Tuning an antibody against a MerR family regulator

How does an antibody grip a surface crowded with flexible, charged side chains? This site on a MerR family transcriptional regulator from Clostridium sp. mixes lysine, arginine and glutamate with small hydrophobic patches and exposed backbone. Any polar group the binder covers gives up water and needs a partner in return.

Target sequence: MYKIGEFSTLAKTTIKTLRYYEKEKLLIPAFVDDNGYRYYESIQLKELAKIISLRQIGLSIHEIKEVLEGKSLEDILMSRKEKVEEELTNCKYQLSKINYLLEGRDMLSLVIIV

Starting antibody Fv: VH: EVQLVESGGGLVQPGGSLRLSCAASGFTLSNFYMHWVRQAPGKGLEWVGWIDPEFGNTDYADSVKGRFTISADTSKNTAYLQMNSLRAEDTAVYYCAREIRPPYYWGQGTLVTVSS VL: DIQMTQSPSSLSASVGDRVTITCRASQDIRKYLAWYQQKPGKAPKLLIYSANKLRSGVPSRFSGSGSGTDFTLTISSLQPEDFATYYCQQDYSTPLTFGQGTKVEIK

Computed backbone of the complex, before any changes:
């Protein structure tokens, strides 16, 4: 087993991140002693790598828990893709309005619309 | 021996403020999560919030969010609950508890009464 | 938020009886369920964690079972010191939530 400091170094993450994942039930130590020191098993390195990858894609803690519980990653990714596409559309609209104002068009007519 | 002793409870008017302390002994506060849980007279248990004393992460129940602040001073081995804008419905015994999946050790509680 | 519903709200039993209390979560909380005992004027006392693991020093007449959404606390042979209020609690996600309590009274 690895102490939390050793495990964080091997996994290229921080103790703070591991404490957060413990609290959120994403990755809990294999053992916690009476003094509160955390110990992890080597197999948990693979589990943590999966969690980190899913976090980097932008999945929420809840979504990651669902994936780890066996829900279809494809379904979750499709739902997330739809949300990201909606956000992108909104950002493109906002950028279009900004560009219109920067081109010296009638800014007062745009204020009425917002 | 693990012990948690809450203090700072008392009578306070609506809109007032009060700071509770949870003095820990027998363990290093920064190695554990600390919770505040309250119980209105004759009622069940309601989670208030938690802190990681090492890194300062906190979270709160919606009923107290924005009004209550949990903090810790690891040099004094003590956690705190700052309660602002108190309401009659905040009247309860307030417990602090040390977590090892779930809250495992509890203090004796301190009574907060919010009344005109 | 995860709602925890206990049944029954109260029960009357005699010393030596087998007592069963149930707790239902509004969503899958896996094994992240605890049982507490509380006597009047005292803080709650942890009995069971991780659905079925007995806290050190708790008598073996207490047992827990279940996973997912349905959980049970059993007292195999009720003793005089077991008359108290019992709470289930999920620690799967914040906010941590408790059942409304079950009062166990002497018949």
């Amino acid at each position: 087993m690895y102490k939390i400091g050793e495990f964080s170094t091997l996994a290229k993450t921080t103790i703070k991140t591991l404490r957060y994942y413990e609290k959120e039930k994403l990755l809990i130590p294999a053992f916690v002693d009476d003094n509160g020191y955390r110990y992890y098993e080597s197999i948990q390195l693979k589990e943590l790598a999966k969690i980190i990858s899913l976090r980097q894609i932008g999945l929420s803690i809840h979504e990651i828990k669902e994936v780890l519980e066996g829900k279809s990653l494809e379904d979750i990714l499709m739902s997330r893709k739809e949300k990201v596409e909606e956000e992108l559309t909104n950002c493109k609209y906002q950028l279009s309005k900004i560009n219109y104002l920067l081109e010296g068009r009638d800014m007062l007519s745009l204020v009425i619309i917002v | 021996e693990v012990q948690l002793v809450e203090s700072g409870g008392g009578l306070v008017q609506p809109g007032g403020s009060l700071r509770l302390s949870c003095a820990a002994s027998g363990f290093t506060l920064s190695n554990f999560y600390m919770h505040w849980v309250r119980q209105a007279p004759g009622k069940g248990l309601e989670w208030v919030g938690w802190i990681d004393p090492e890194f300062g992460n906190t979270d709160y129940a919606d009923s107290v969010k924005g009004r209550f602040t949990i903090s810790a001073d690891t040099s004094k081995n003590t956690a705190y609950l700052q309660m602002n804008s108190l309401r009659a419905e905040d009247t309860a015994v307030y417990y602090c508890a040390r977590e090892i999946r779930p809250p495992y050790y509890w203090g004796q509680g301190t009574l907060v009464t919010v009344s005109s | 938020d995860i709602q925890m519903t206990q049944s029954p709200s109260s029960l009357s039993a005699s010393v030596g009886d087998r007592v069963t209390i149930t707790c239902r979560a509004s969503q899958d909380i896996r094994k992240y369920l605890a049982w507490y005992q509380q006597k009047p004027g005292k803080a709650p006392k942890l009995l069971i964690y991780s659905a079925n693991k007995l806290r050190s020093g708790v008598p073996s007449r207490f047992s827990g079972s279940g996973s997912g959404t349905d959980f049970t606390l059993t007292i195999s042979s009720l003793q005089p010191e077991d008359f108290a209020t019992y709470y289930c609690q999920q620690d799967y996600s914040t906010p941590l939530t408790f059942g409304q309590g079950t009062k166990v009274e002497i018949k």

All structures and binding outcomes here are computed predictions, not assay measurements. Numbering is sequential along each chain. Binder residues are marked VH or VL, and unmarked residues belong to the target. Each mutant is made from, and compared with, the best design so far.

Problem: VH Asp52Gln/Glu99Tyr with VL Tyr92Trp replaces acids paired with Arg19, Lys23 and Lys25, and a tyrosine touching Lys65 and Glu69. Before we order it, is it predicted to hurt binding?

Solution: Yes, predicted binding suffers badly, and no reliable pose emerges. Removing salt bridges is a plausible cause, though the mutations cannot be judged separately. We keep the starting design.

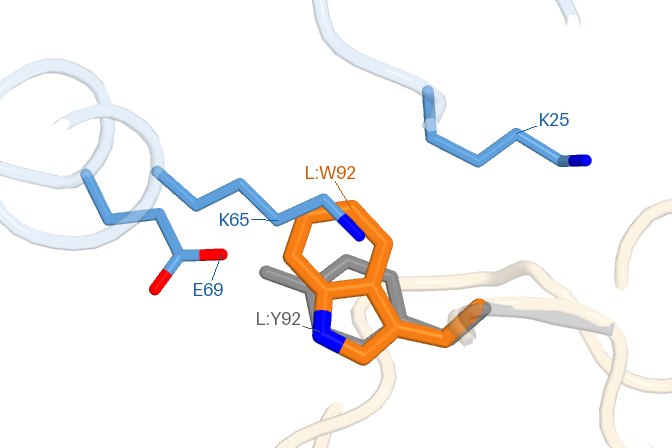
VL Tyr92Trp overlaid on the earlier pose near Lys25, Lys65 and Glu69, with the old side chain gray, the new orange and target residues blue. In every panel, a dashed line is a polar contact in that particular model; the text counts only contacts that most of the models share.

Problem: VH Asn31Lys/Glu54Asn/Arg98Ser changes an asparagine hydrogen-bonded to Asn35 and Arg38, a glutamate grazing Arg19, and an arginine without lasting target contact. Should we expect binding to stay intact or change?

Solution: Expect a large change for the worse. The pose is uncertain, but lysine may be unwelcome beside the positive Arg38.

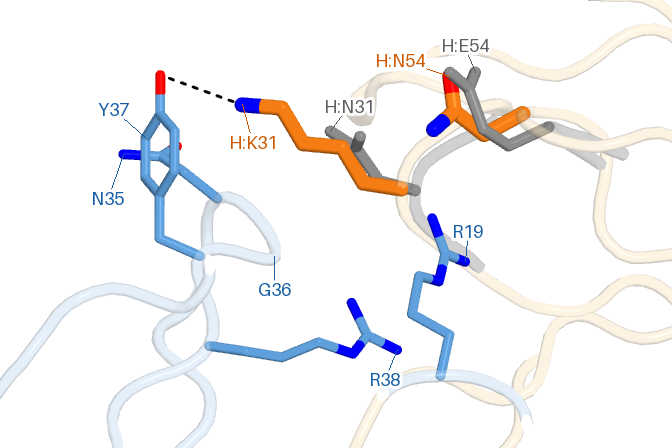
VH Asn31Lys/Glu54Asn near Arg19, Asn35 and Arg38.

Problem: VH Phe32Thr/Tyr33Gln/Asn57Gln/Glu99Asp alters, in order, contacts with Asn35 and Gly36; contacts with Arg19, Glu22 and Lys23; a faint touch on Lys16; and bridges to Lys23 and Lys25. Does it reduce affinity?

Solution: Yes, predicted affinity falls sharply, and the binder cannot be placed reliably. Losing the aromatic rings may remove important packing.

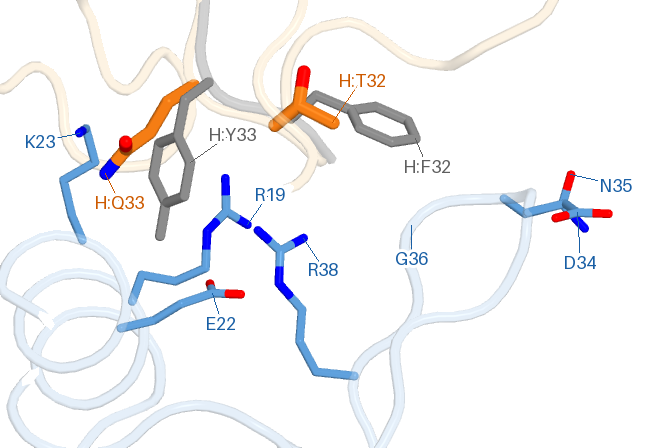
VH Phe32Thr/Tyr33Gln overlaid on the earlier pose near Glu22, Lys23 and Asn35.

Problem: VH Asp52Trp/Glu54Trp/Phe55Ile replaces the acid bridging to Arg19, another grazing it, and a ring resting on Ile15 and Lys16. Would we be ordering a weaker binder?

Solution: Yes, a much weaker one is predicted, with no dependable pose. Bulky tryptophans probably leave Arg19 without a countercharge and may crowd it.

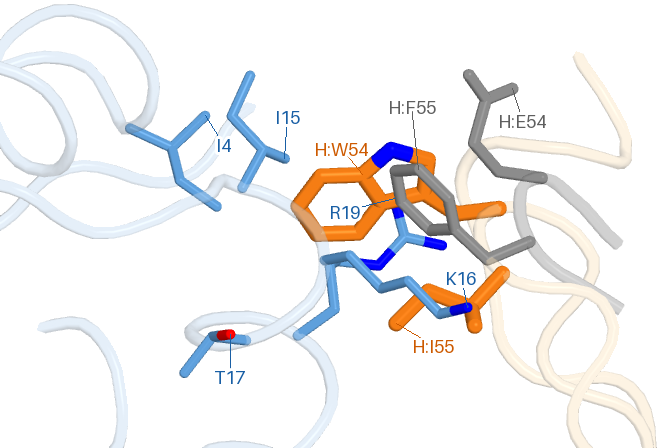
VH Glu54Trp/Phe55Ile overlaid on the earlier pose near Ile15, Lys16 and Arg19.

Problem: VH Tyr33His/Phe55Glu replaces rings that together meet Ile15, Lys16, Arg19, Glu22 and Lys23. Alongside, VL Tyr92His/Thr94Tyr alters contacts with Lys65 and Glu69 and a marginal one with Lys23. Should binding hold or shift?

Solution: Predicted binding shifts far downward. The new contacts are unclear, but smaller, more polar replacements for the VH rings may cover the target helix poorly.

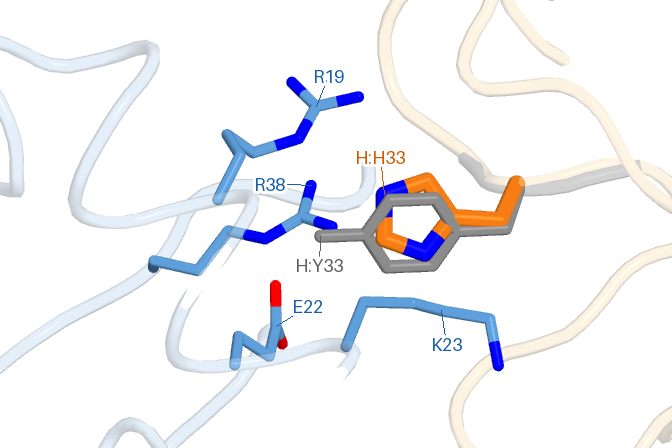
VH Tyr33His overlaid on the earlier pose near Arg19, Glu22 and Lys23.

Problem: VH Asp52Trp/Arg98Ile/Arg101Phe changes Arg19's acidic partner, a noncontacting arginine, and an arginine skimming Ile28, Pro29 and Val32. With it, VL Tyr32Arg replaces a ring lying against Lys25 and Ile28. Does affinity drop?

Solution: Yes, computed affinity drops steeply, leaving the pose unresolved. Arg19 again loses its partner, and the new arginine may repel Lys25.

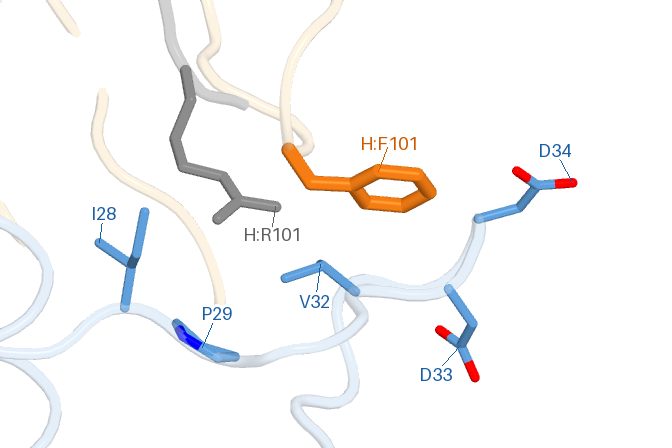
VH Arg101Phe overlaid on the earlier pose near Ile28, Pro29 and Val32.

Problem: VH Asn31His/Phe55Tyr/Arg98Asn changes the asparagine bonded to Asn35 and Arg38, the ring on Ile15 and Lys16, and the noncontacting arginine. Before ordering, should we expect harm to binding?

Solution: Yes, predicted binding suffers, though less than in the preceding mutants. No trustworthy pose shows why; histidine may fit the Asn35 loop less well than asparagine.

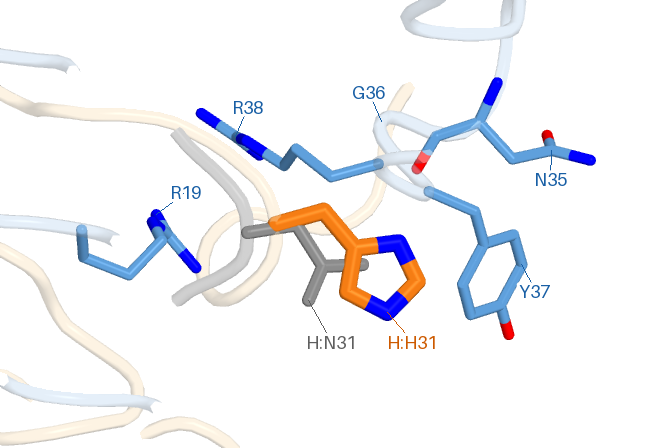
VH Asn31His near Asn35, Gly36 and Arg38.

Problem: VH Ser30Thr/Phe32Tyr/Arg101Tyr alters residues that bond to Arg19, cover Asn35 and Gly36, and skim the Pro29 loop. It comes with VL Asp91Trp, where the backbone bonds to Lys25. Should we expect binding to change?

Solution: Yes, the prediction is much worse, without a convincing pose. The larger rings may not fit along the target's loops. The starting design remains the best so far.

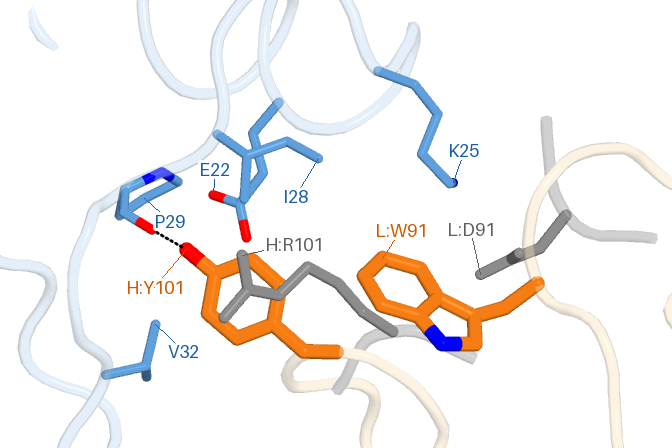
VH Arg101Tyr and VL Asp91Trp near Lys25, Ile28 and Pro29.

Problem: VL Asp28Ser/Tyr92Asp/Leu96Tyr changes an acid close to the like-charged Glu69, the tyrosine touching Lys65 and Glu69, and a leucine with no persistent target contact. Does it reduce affinity?

Solution: No, predicted affinity increases. VL Ser28 hydrogen-bonds to Glu69, VL Asp92 keeps the backbone bond to Lys65 and adds a salt bridge, and VL Tyr96 lies against Lys23 and hydrogen-bonds to it. Elsewhere, VH Phe55 gains packing against Arg19. Better charge matching probably contributes, although no mutation is isolated. All three carry forward.

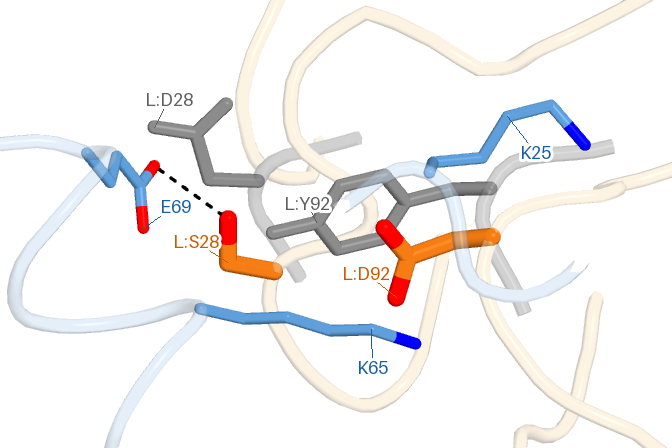
VL Asp28Ser/Tyr92Asp near Lys25, Lys65 and Glu69.

Problem: VH Glu54Gly/Arg101Leu changes residues brushing Arg19 and the Pro29 loop, while VL Asp91Arg replaces an acid now salt-bridged to Lys25. If we order this mutant, will binding suffer?

Solution: Yes, modelled binding suffers greatly, and no pose is credible. Arginine may repel Lys25, while glycine may loosen its own loop.

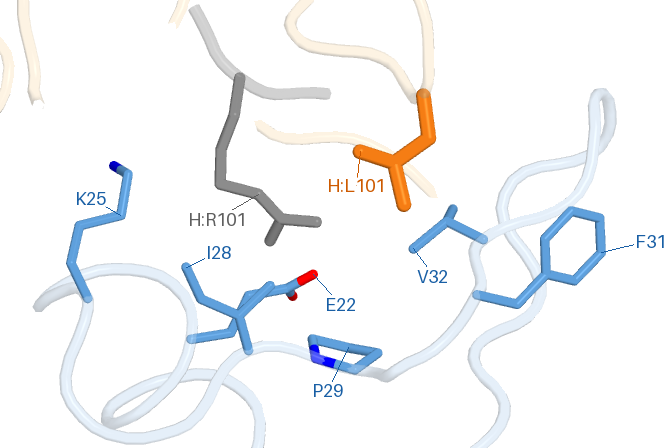
VH Arg101Leu overlaid on the earlier pose near Lys25, Pro29 and Val32.

Problem: VH Glu99Gln/Arg101Gln with VL Tyr96Asp replaces the acid bridging to Lys23, the arginine brushing the Pro29 loop, and the tyrosine on Lys23. Should binding stay intact or change?

Solution: It is predicted to stay about intact. VH Gln99 only grazes Lys23 and Lys25, and VH Gln101 makes no lasting contact, but VL Asp96 now bridges to Lys23 and VL Thr94 bonds to Lys23 and Glu24. The countercharge for Lys23 can apparently come from either chain. With no gain, these mutations are dropped.

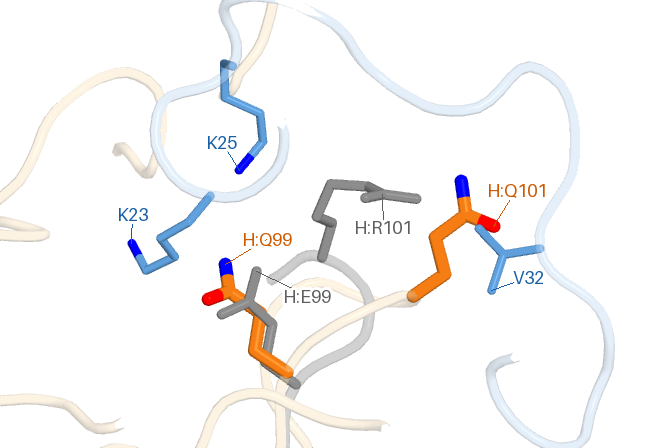
VH Glu99Gln/Arg101Gln near Lys23, Lys25 and Val32, with the old binder overlaid on the new pose.

Problem: VH Ser30Thr/Glu99Ala/Ile100Thr changes a serine whose backbone bonds to Arg19, the acid paired with Lys23, and an isoleucine against Val32. Does affinity decrease?

Solution: Yes, predicted affinity decreases greatly, and the placement is uncertain. This time no substitute acid is supplied for Lys23, which may explain the difference, though lost hydrophobic packing could also matter.

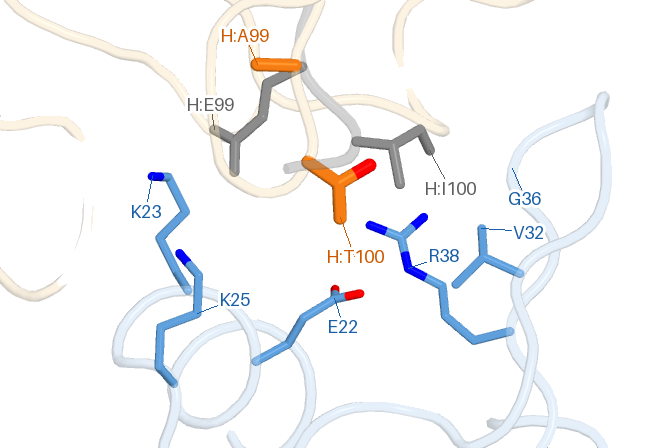
VH Glu99Ala/Ile100Thr overlaid on the earlier pose near Lys23, Lys25 and Val32.

Problem: VH Pro102Ala with VL Thr94Ser changes residues that make no consistent target contact. Before it goes on the order sheet, does it hurt binding?

Solution: No, it is predicted to help, and both mutations carry forward. Neither new residue engages the target. Elsewhere, VH Arg101 gains a hydrogen bond to the Pro29 backbone, while VL Asp91 loses its salt bridge to Lys25. The loops may settle differently, but the contacts do not clearly explain the gain.

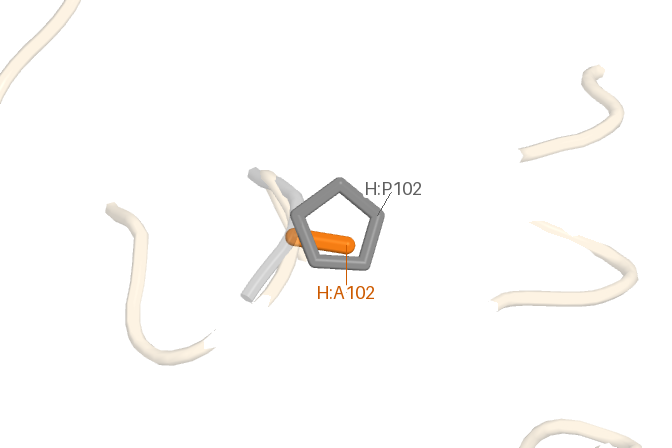
VH Pro102Ala, with no target residue close enough to draw.

Problem: VH Asp52Gln/Arg101Ile replaces partners of Arg19 and Pro29. Alongside, VL Arg30Asp/Asp91Glu changes an arginine touching Glu24, Lys25, Lys65 and Glu69, and an aspartate whose backbone bonds to Lys25. Should we expect steady or altered binding?

Solution: Expect far weaker binding, with no well-defined pose. Arg19 loses its acid once more, and VL Asp30 may repel Glu69.

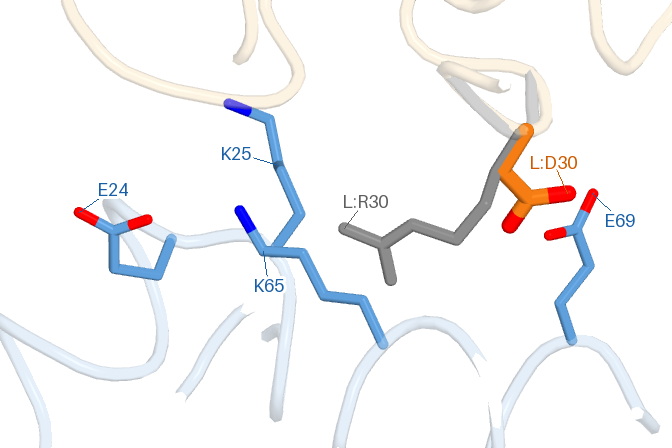
VL Arg30Asp overlaid on the earlier pose near Glu24, Lys25, Lys65 and Glu69.

Problem: VH Asn57Glu/Glu99Asp/Tyr104Asp with VL Asn52Ser changes an asparagine grazing Lys16, the acid paired with Lys23, and two residues lacking stable target contact. Does it lower affinity?

Solution: No, computed affinity rises. VH Glu57 lies along Lys16 and forms a salt bridge, while VH Asp99 preserves the bridge to Lys23. VH Ile100 gains packing against Gly36, though VL Tyr96 loses its hydrogen bond to Lys23. Pairing Lys16 is a likely contributor, and all four mutations carry forward. Notice that VH Glu99Asp also appeared in a much poorer mutant: a group's result need not apply to each member.

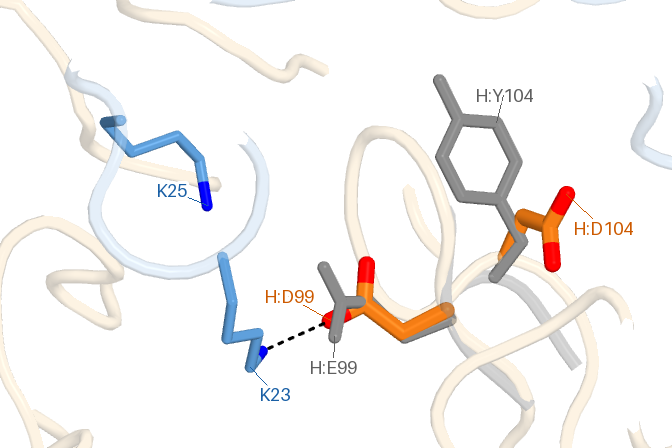
VH Glu99Asp/Tyr104Asp near Lys23 and Lys25.

Problem: VL Ser28Tyr/Arg30Leu replaces the serine bonded to Glu69 and the arginine that bonds to the Glu24 and Lys25 backbone while touching Lys65 and Glu69. Before we order it, will binding suffer?

Solution: Yes, predicted binding weakens. Both new side chains merely rest against Glu69, and VL Ser93 loses a hydrogen bond to Lys65. Packing seems a poor substitute for hydrogen bonds on this polar patch, and the mutations are dropped.

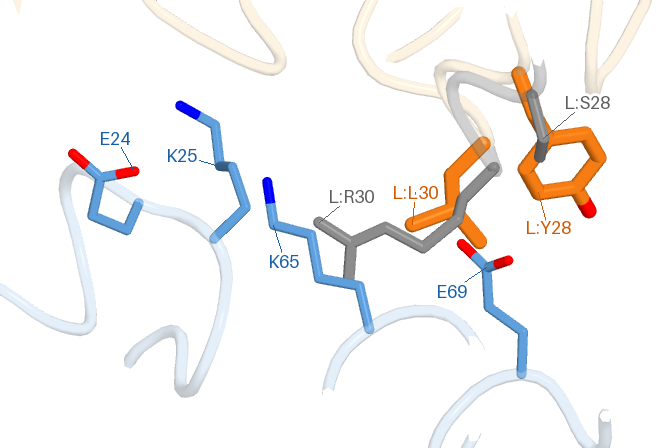
VL Ser28Tyr/Arg30Leu near Glu24, Lys25, Lys65 and Glu69.

The best design overall combines VH Asn57Glu/Glu99Asp/Pro102Ala/Tyr104Asp with VL Asp28Ser/Asn52Ser/Tyr92Asp/Thr94Ser/Leu96Tyr. It is predicted to bind far better than the start, with a confidently modelled interface.

Final sequence: VH: EVQLVESGGGLVQPGGSLRLSCAASGFTLSNFYMHWVRQAPGKGLEWVGWIDPEFGETDYADSVKGRFTISADTSKNTAYLQMNSLRAEDTAVYYCARDIRAPDYWGQGTLVTVSS VL: DIQMTQSPSSLSASVGDRVTITCRASQSIRKYLAWYQQKPGKAPKLLIYSASKLRSGVPSRFSGSGSGTDFTLTISSLQPEDFATYYCQQDDSSPYTFGQGTKVEIK

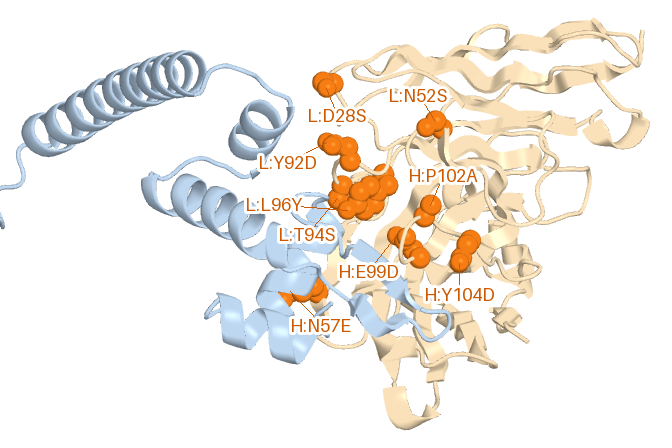
The whole final complex, with the target pale blue, the binder pale orange and side chains that differ from the start as orange spheres.

The predictions favor acids facing the target's positive side chains: VH Asp52 for Arg19, VH Glu57 for Lys16, VH Asp99 for Lys23 and VL Asp92 for Lys65. Around them, they favor aromatic packing, with VH Tyr33, VH Trp50, VH Phe55 and VL Tyr96 along the helix from Ile15 to Lys23, and VH Phe32 and VL Tyr32 joining the hydrophobic VH Ile100 on the loops. Hydrogen-bond donors complete the interface: VH Asn31, VH Arg101 and VL Arg30 reach target backbone, while the small, neutral VL Ser28 meets Glu69.

They disfavor leaving Arg19 or Lys23 without an acid, replacing the VH contact rings, putting tryptophan or arginine at VL position 91, and trading hydrogen bonds near Glu69 for hydrophobic bulk. Since every mutant combines mutations, these preferences remain inferences about individual positions.